What Makes a Better Minibinder for an SGNH Hydrolase-Type Esterase Domain

The target was an SGNH hydrolase-type esterase domain-containing protein from a Microscillaceae bacterium.

Target sequence: MSVLVVGVSDMSYNTGNGYASYPNIEKIRNAQRKAAFRAGCAFWDLYEAMGGANSMPSWVFAKPVALASRDFTHFTAPGAQLVSEMLYNAILTEYDEYNALFN

Starting binder sequence: MKPLKAVTVAEIDLNDFDDVDFDFDDYDYEDVVEGENKHGHKFVFIQYTRYDPKTNRLYHVMVIIIYD

In silico complex, binder last:
């Protein structure tokens, strides 16, 4: 089984003046990326794939269907499907690059 | 082709957020989503959140498994 480390999603909260990412999300993402490379694992940056800072509200309010729940943390079934599709495409890209290097 | 497994765990120290009132009772969440992607591969998407009141830390876990 191949192991790919997936980074944290964006997580947002209501500041009282709108929604914002938790302040330390990027720090967590950077730490996860460092840890993955130290372990010799590939890393997929879900936070950036969803749109980076303040992206979670766009997923919550997405049309025609919400991609994330109104808790601004968890994905809906359509959102989970999109995340899974993006991950699969990222895995295919890594596999092609590996084959090009050694074939 | 072997199943592909991706895991993430985010540990958030909520003591870093002095200005935000969190309702932590709503964060004991678990969900499993099963489906099929556009390429015909089945997936299982697991997400859950755990709150530890002794350390005031939130753990958000996501596991994605893609078959075939």
């Amino acid at each position: 089984m191949s192991v790919l480390v997936v980074g944290v999603s964006d997580m947002s909260y209501n500041t009282g003046n709108g929604y914002a990412s938790y302040p330390n999300i990027e720090k967590i993402r950077n730490a996860q990326r460092k840890a993955a490379f130290r372990a010799g694992c590939a890393f997929w940056d879900l936070y950036e794939a969803m749109g980076g800072a303040n992206s979670m509200p766009s997923w919550v309010f997405a049309k025609p269907v919400a991609l994330a729940s109104r808790d601004f943390t968890h994905f809906t079934a359509p959102g989970a499907q999109l995340v899974s599709e993006m991950l699969y495409n990222a895995i295919l890209t890594e596999y092609d690059e590996y084959n090009a290097l050694f074939n | 082709m072997k199943p592909l497994k991706a895991v993430t765990v985010a540990e958030i120290d909520l003591n870093d957020f002095d200005d935000v009132d969190f309702d932590f009772d709503d964060y004991d969440y678990e969900d499993v989503v099963e489906g099929e992607n556009k390429h015909g591969h089945k997936f299982v998407f697991i997400q859950y959140t755990r709150y530890d009141p002794k350390t005031n830390r939130l753990y958000h876990v996501m596991v994605i498994i893609i078959y075939d």

All structures and outcomes described here were computed, and none was measured in an experiment.

Step 1. The substitution T8S changed the binder's first strand, where T8 lay against the target's V6 and hydrogen-bonded to its backbone and to Q32. Predicted affinity increased, and this design became the template. Serine kept those interactions, while binder D16 gained a hydrogen bond to target N24 and a few contacts elsewhere disappeared. The hydroxyl seemed sufficient here, although the local contacts did not explain why removing the methyl group was favorable.

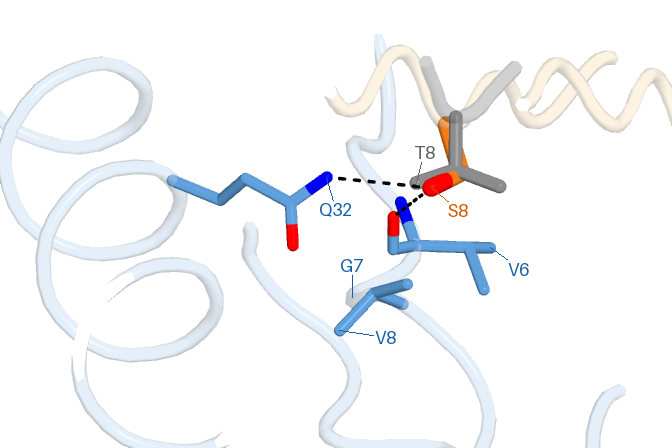
T8S, with the old side chain in gray, the new one in orange, and the target's V6, G7, V8 and Q32 in blue. In every panel, a dashed line is a polar contact in that particular model; some don't hold up in repeat predictions, and the text doesn't count them.

Step 2. S8P replaced that serine, and Y27L replaced a binder loop tyrosine that hydrogen-bonded to target T73. The pair was predicted to weaken binding and was dropped. Proline still touched the target's V6 but lost the serine's hydrogen bonds, and leucine found no lasting partner. Binder V7 also lost its backbone bonds to target L4 and V6. Proline lacks an amide hydrogen and probably disrupted strand pairing, though the leucine may have contributed.

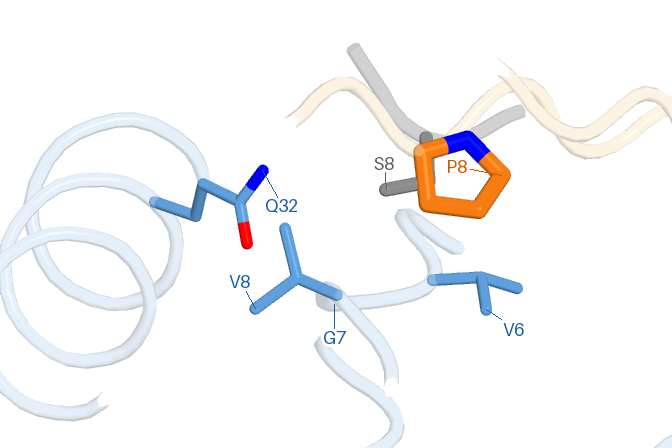
S8P beside the target's V6, G7, V8 and Q32.

Step 3. Y29D and H39F were made together. On the binder's second strand, Y29 had rested against target H74, and in the following loop H39 had rested against target Y88. Predicted binding was weaker, so the template stood. Aspartate made no stable contact, and phenylalanine leaned toward the target's E85 and N89. Binder T49 and H41 lost their hydrogen bonds to target H74 and Y88, respectively. Either disturbed site could have accounted for the decline.

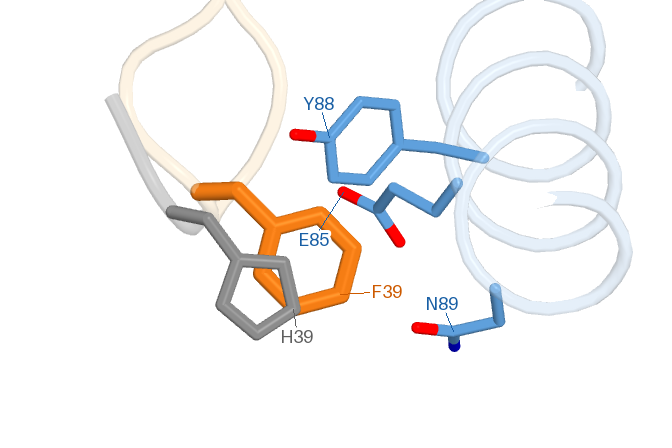
H39F with target residues E85, Y88 and N89.

Step 4. A6I and I12L both altered the first strand, where A6 touched the target's L4 and I12 touched its M11, Y22 and I28. Predicted affinity decreased sharply, and neither was kept. The variant could not be placed reliably on the target, leaving no contacts to interpret. Isoleucine may have been too bulky for alanine's space, but its effect could not be separated from the leucine's.

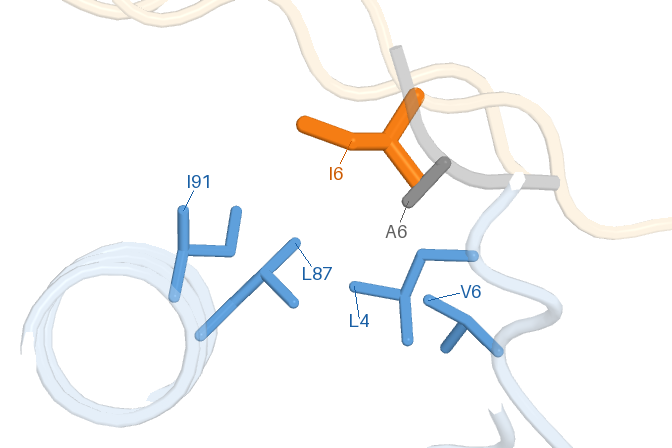
A6I among the target's L4, V6, L87 and I91.

Step 5. E11S changed a first-strand residue that only grazed target I28, while F45L changed a third-strand ring nestled against target F75, A80 and V83. These substitutions were expected to hurt and were discarded. Serine remained as marginal as glutamate, but leucine retained only the contact with A80. The likelier cause was therefore position 45, where a smaller side chain covered less of the hydrophobic patch.

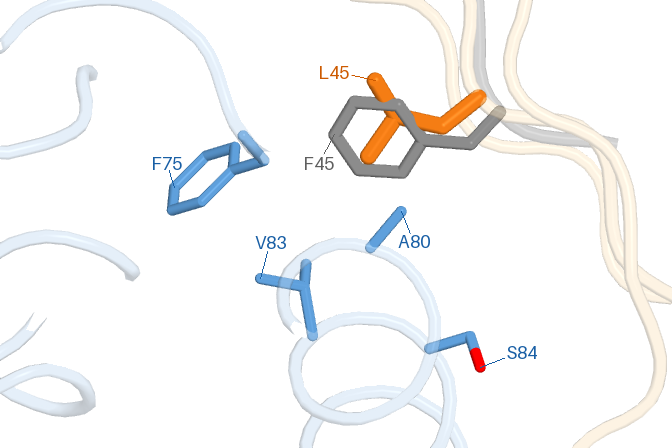
F45L facing the target's F75, A80, V83 and S84.

Step 6. F45N was combined with I66E, which replaced a fourth-strand isoleucine lying against target L87 and Y88. The combination was predicted to impair binding severely, and the template was retained. Neither new side chain held a contact, the binder shifted, and its H60 and M62 lost target M11 and L46. Burying an amide or a charge against nonpolar surface costs hydration with little return, which probably explained the shift.

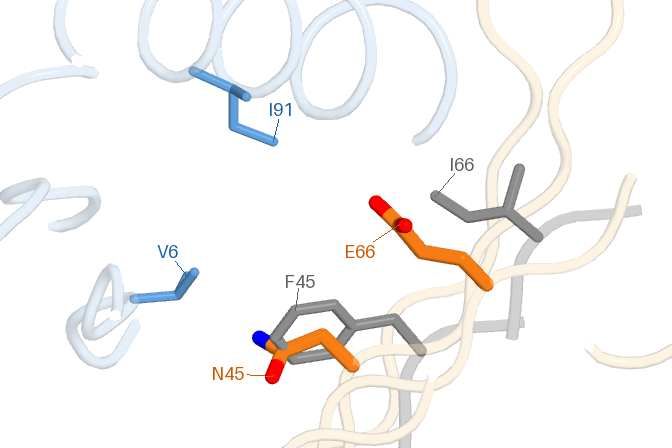
F45N and I66E, with the old binder overlaid on the new pose and target V6 and I91 drawn.

Step 7. D31T and N37G lay on the second strand, where D31 skimmed target F75 and N37 skimmed target Q81, E85 and Y88. Predicted binding was essentially unchanged, and the pair was not adopted. Threonine had no consistent partner, while glycine stayed in faint contact with Q81 and E85. Both original side chains had apparently contributed little.

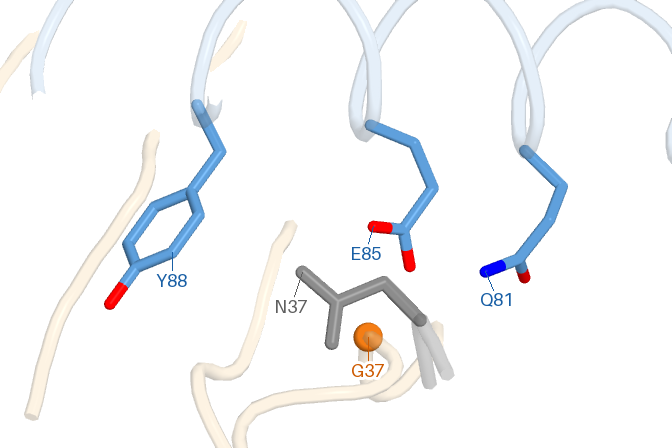
N37G near the target's Q81, E85 and Y88.

Step 8. K2V changed a residue near the binder's N terminus that brushed target M1, and E36N changed a second-strand residue whose backbone hydrogen-bonded to target Q81. Predicted affinity held about level, so the template stayed. Valine merely brushed target S2, and asparagine preserved the bond to Q81. A backbone interaction can survive a change of side chain, which plausibly made this exchange tolerable.

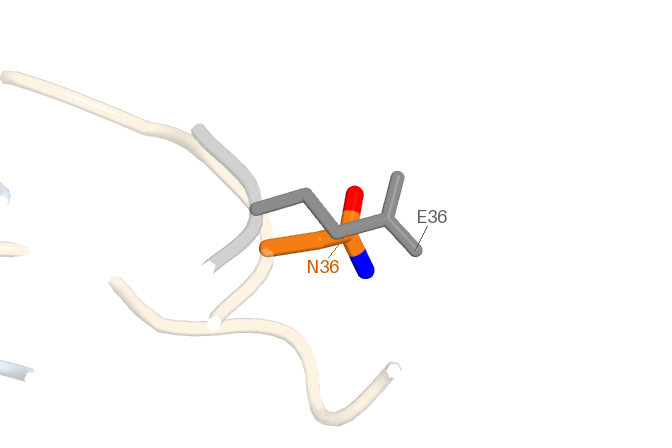
E36N, with no target residue near enough to be drawn.

Step 9. I12V shortened the side chain that touched target M11, Y22 and I28, and D19Y replaced a binder loop aspartate with no regular partner. Together they were predicted to strengthen binding, and both entered the template. Valine kept Y22 and I28 but gave up M11, tyrosine lightly touched target Y13, and binder D16 formed a salt bridge with target K27. This region may have settled more comfortably against the target, but neither substitution could be credited alone.

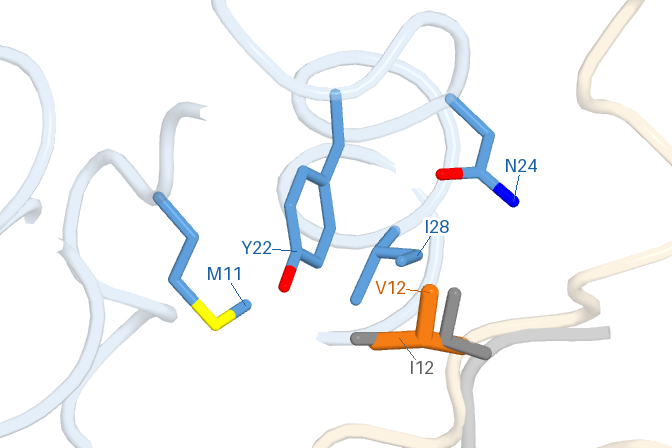
I12V with the target's M11, Y22, N24 and I28.

Step 10. E36K reversed the charge at the position bonded through its backbone to target Q81, and F43L replaced a third-strand ring lying along target Q81 and S84. Predicted binding was much weaker, and the pair was set aside. Lysine kept the backbone bond, whereas leucine reached only S84. Farther away, binder D13 and D16 lost interactions with target N24, and the salt bridge to K27 broke. Reduced coverage of the target's helix was a plausible cause, although the charge reversal could also have mattered.

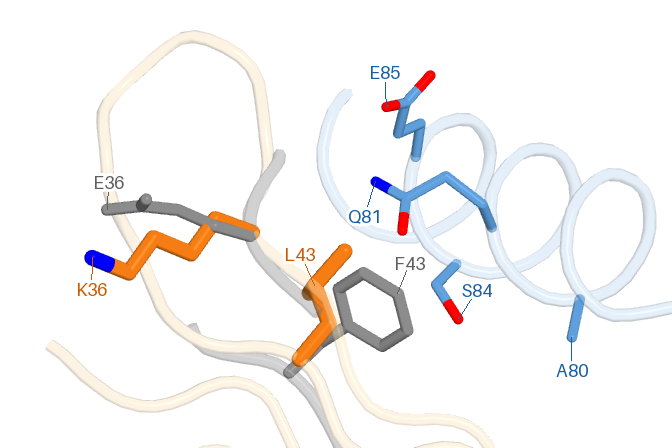
F43L and E36K alongside target A80, Q81, S84 and E85.

Step 11. A6Y, made alone, replaced the first-strand alanine touching target L4. It was expected to hurt considerably and was not carried forward. Tyrosine reached more of the target, contacting L4, V6, L87 and I91. However, binder V7 lost its backbone bonds to target L4 and V6, and binder S8 lost its bond to Q32. The ring probably wedged the paired strands apart, a cost that extra hydrophobic contact could not repay. Step 4 was also consistent with limited room here.

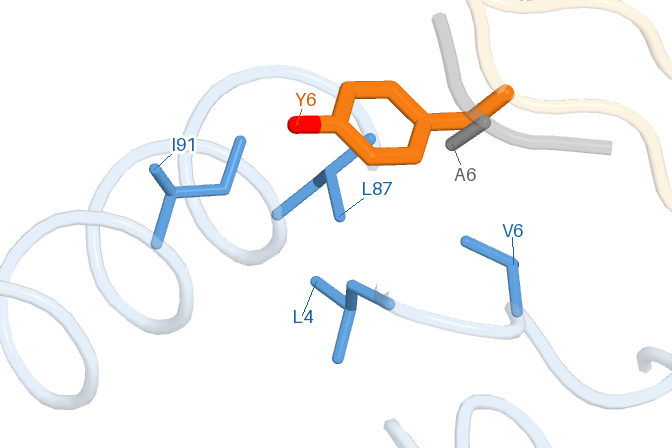
A6Y amid target residues L4, V6, L87 and I91.

Step 12. Y29D was now made by itself, replacing the ring that rested against target H74. Predicted affinity decreased steeply, leaving the template as it was. Aspartate again lacked a stable partner, and binder D13 and D16 lost interactions with target N24, along with the salt bridge to K27. Binder Y27 picked up a contact with H74 but evidently did not compensate. The isolated substitution suggested that the tyrosine at 29 helped seat the binder as a whole.

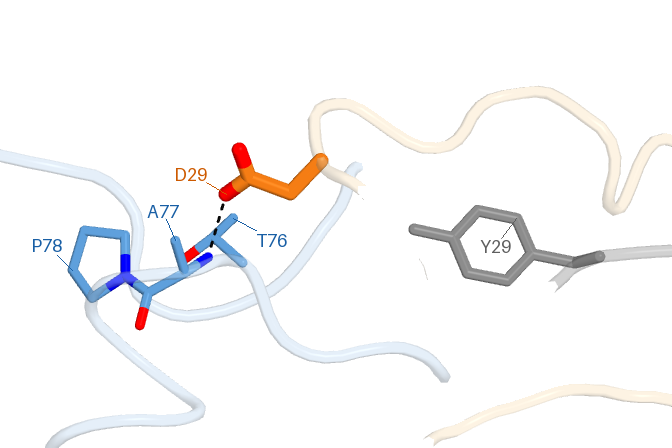
Y29D, with the old binder superimposed on the new pose and target T76, A77 and P78 shown.

Step 13. Y29G removed the same ring from beside target H74, while M62I replaced a fourth-strand methionine touching target L46 and F75. The two were predicted to weaken binding greatly and were rejected. Glycine held no contact, isoleucine kept only F75, and the binder's first strand lost hydrogen bonds to target L4 and Q32. Losing the tyrosine may have been enough, though the shorter, branched isoleucine also appeared to lack methionine's reach.

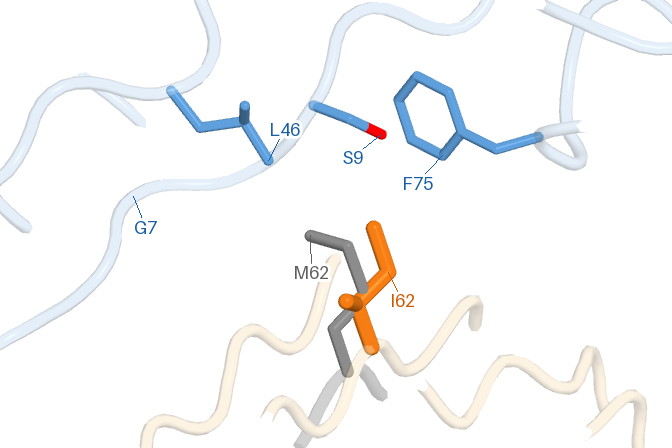
M62I with the target's G7, S9, L46 and F75.

Step 14. K5S changed a first-strand residue paired backbone to backbone with target L4, and Y29I changed the tyrosine against target H74. Predicted binding was far weaker, so neither was retained. Serine lost the pairing and only grazed L4, while isoleucine still touched H74. Looser strand pairing could have been responsible, or an aliphatic side chain may have been a poor stand-in for an aromatic ring next to histidine.

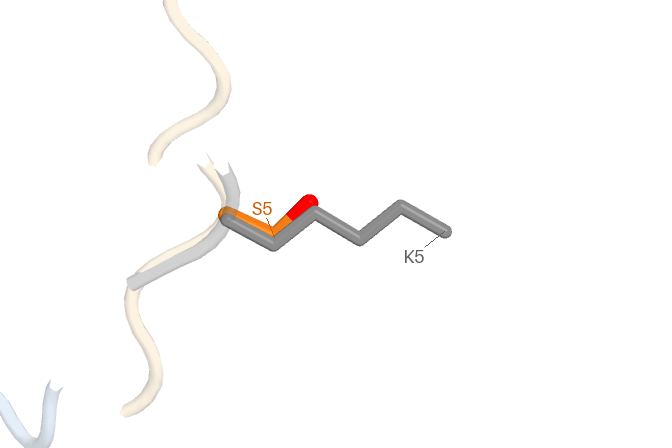
K5S, with no target residue within drawing range.

Step 15. E36L altered the residue whose backbone bonded to target Q81, and T49M replaced a third-strand threonine hydrogen-bonded to target H74. This pair was predicted to impair binding markedly, and the template remained. No trustworthy binding arrangement emerged, so contacts offered no explanation. Methionine is larger than threonine and lacks its hydroxyl, making it a suspect, but the leucine could not be excluded.

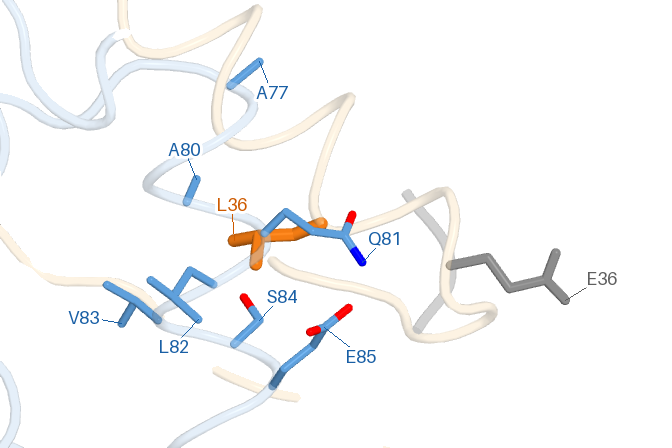
E36L, with the variant overlaid on the earlier design's pose and target A77, A80, Q81, L82, V83, S84 and E85 drawn.

Step 16. P3F replaced a proline just before the binder's first strand that had no persistent target contact. Predicted affinity decreased dramatically, and the proline stayed. The variant's position on the target was uncertain, and the contacts did not reveal why. Proline restricts backbone motion and may have helped orient the strand that followed it, so a residue could apparently matter without gripping the target.

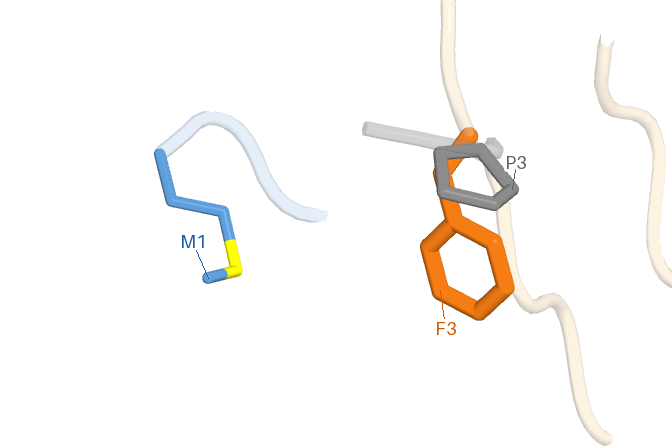
P3F near the target's M1.

Step 17. K5V and S8V both changed the first strand, where K5 paired with the backbone of target L4 and S8 hydrogen-bonded to target V6 and Q32. They were expected to hurt substantially and were dropped. The valine at 5 lost steady contact, and the one at 8 touched target V6 and V8 without hydrogen bonding. Binder V7 lost its backbone pairing as well. Valine generally favors strands, but that tendency seemingly could not replace the specific bonds aligning this one.

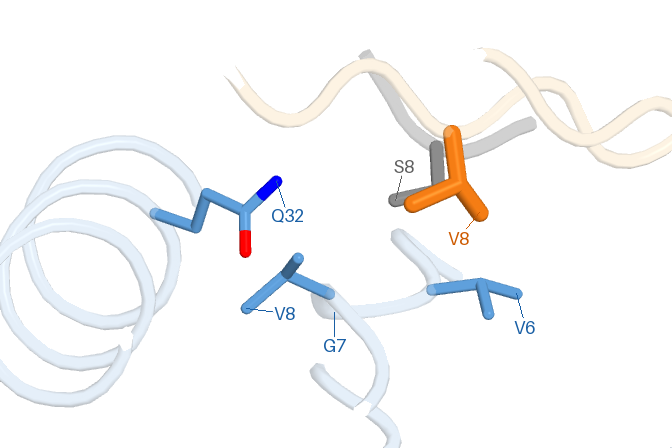
S8V beside target V6, G7, V8 and Q32.

Step 18. Y27F removed the hydroxyl from the loop residue hydrogen-bonded to target T73, and N37L replaced the asparagine skimming target Q81, E85 and Y88. The pair was predicted to improve binding greatly and became the new template. Phenylalanine rested against T73, leucine settled against the target's S84, E85 and Y88, and binder P3 gained a backbone bond to target S2. The salt bridge to K27 disappeared, suggesting it was dispensable. Leucine probably covered helix surface that asparagine and glycine had left underused, though the gain belonged to both substitutions jointly.

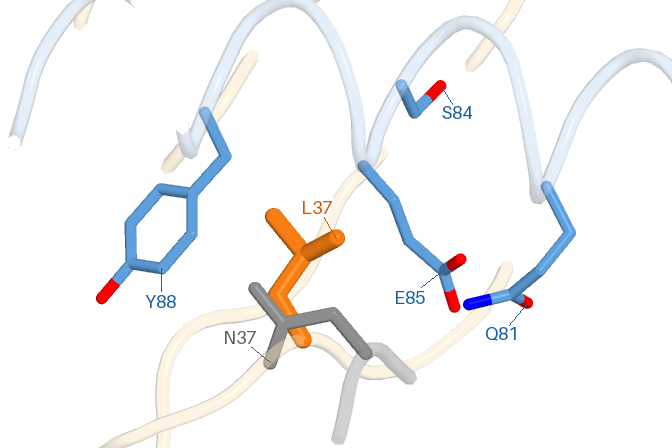
N37L with the target's Q81, S84, E85 and Y88.

Step 19. E36H changed the position bonded to target Q81, and I64S replaced a fourth-strand isoleucine resting against target L87. Predicted binding was much weaker, and the template was kept. Histidine preserved the backbone bond, but serine made only glancing contact with target S84 and L87, and binder P3 and L4 lost their hold on target S2. A small polar residue probably left L87 poorly covered, although the histidine's share was unknown.

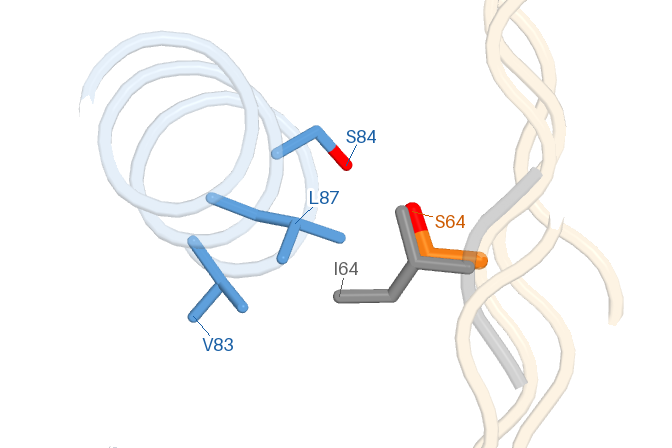
I64S facing the target's V83, S84 and L87.

The best design was the template from step 18. It carried T8S, I12V, D19Y, Y27F and N37L, had a confidently modelled interface, and was predicted to bind far more strongly than the starting binder.

Final binder sequence: MKPLKAVSVAEVDLNDFDYVDFDFDDFDYEDVVEGELKHGHKFVFIQYTRYDPKTNRLYHVMVIIIYD

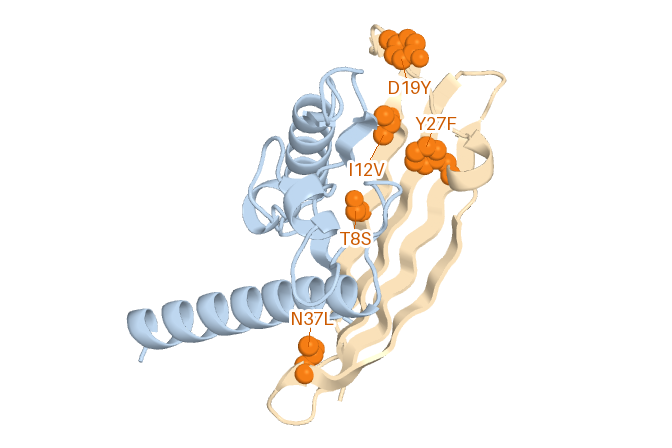
The final complex, with the target in pale blue, the binder in pale orange, and side chains that differ from the start as orange spheres.

The predictions favored, first, intact backbone pairing between binder residues 3 to 7 and the target's S2, L4 and V6. That segment did best with proline at 3, a small alanine at 6, and serine at 8 to hydrogen-bond with target V6 and Q32. Bulk at 6 was disfavored even when it added contacts, as were designs lacking the hydroxyl at 8 or the lysine at 5.

Second, they favored hydrophobic coverage of the target's helix from A80 to Y88 and the nearby F75 and L46. The binder supplied this with phenylalanines at 43 and 45, leucine at 37, isoleucines at 64 and 66, and the long methionine at 62. Designs with shorter or polar replacements at 43, 45, 62, 64 or 66 all fared worse, although each carried a second substitution.

Third, they favored aromatic rings at binder positions 27 and 29 against the target's T73 and H74, with threonine at 49 hydrogen-bonding to H74. Every design that gave up Y29 had weaker predicted binding. Near target Y22 and I28, a compact valine at 12 served well in the company of Y19. Overall, the predictions rewarded nonpolar side chains that fitted the available space while leaving the strand pairing undisturbed.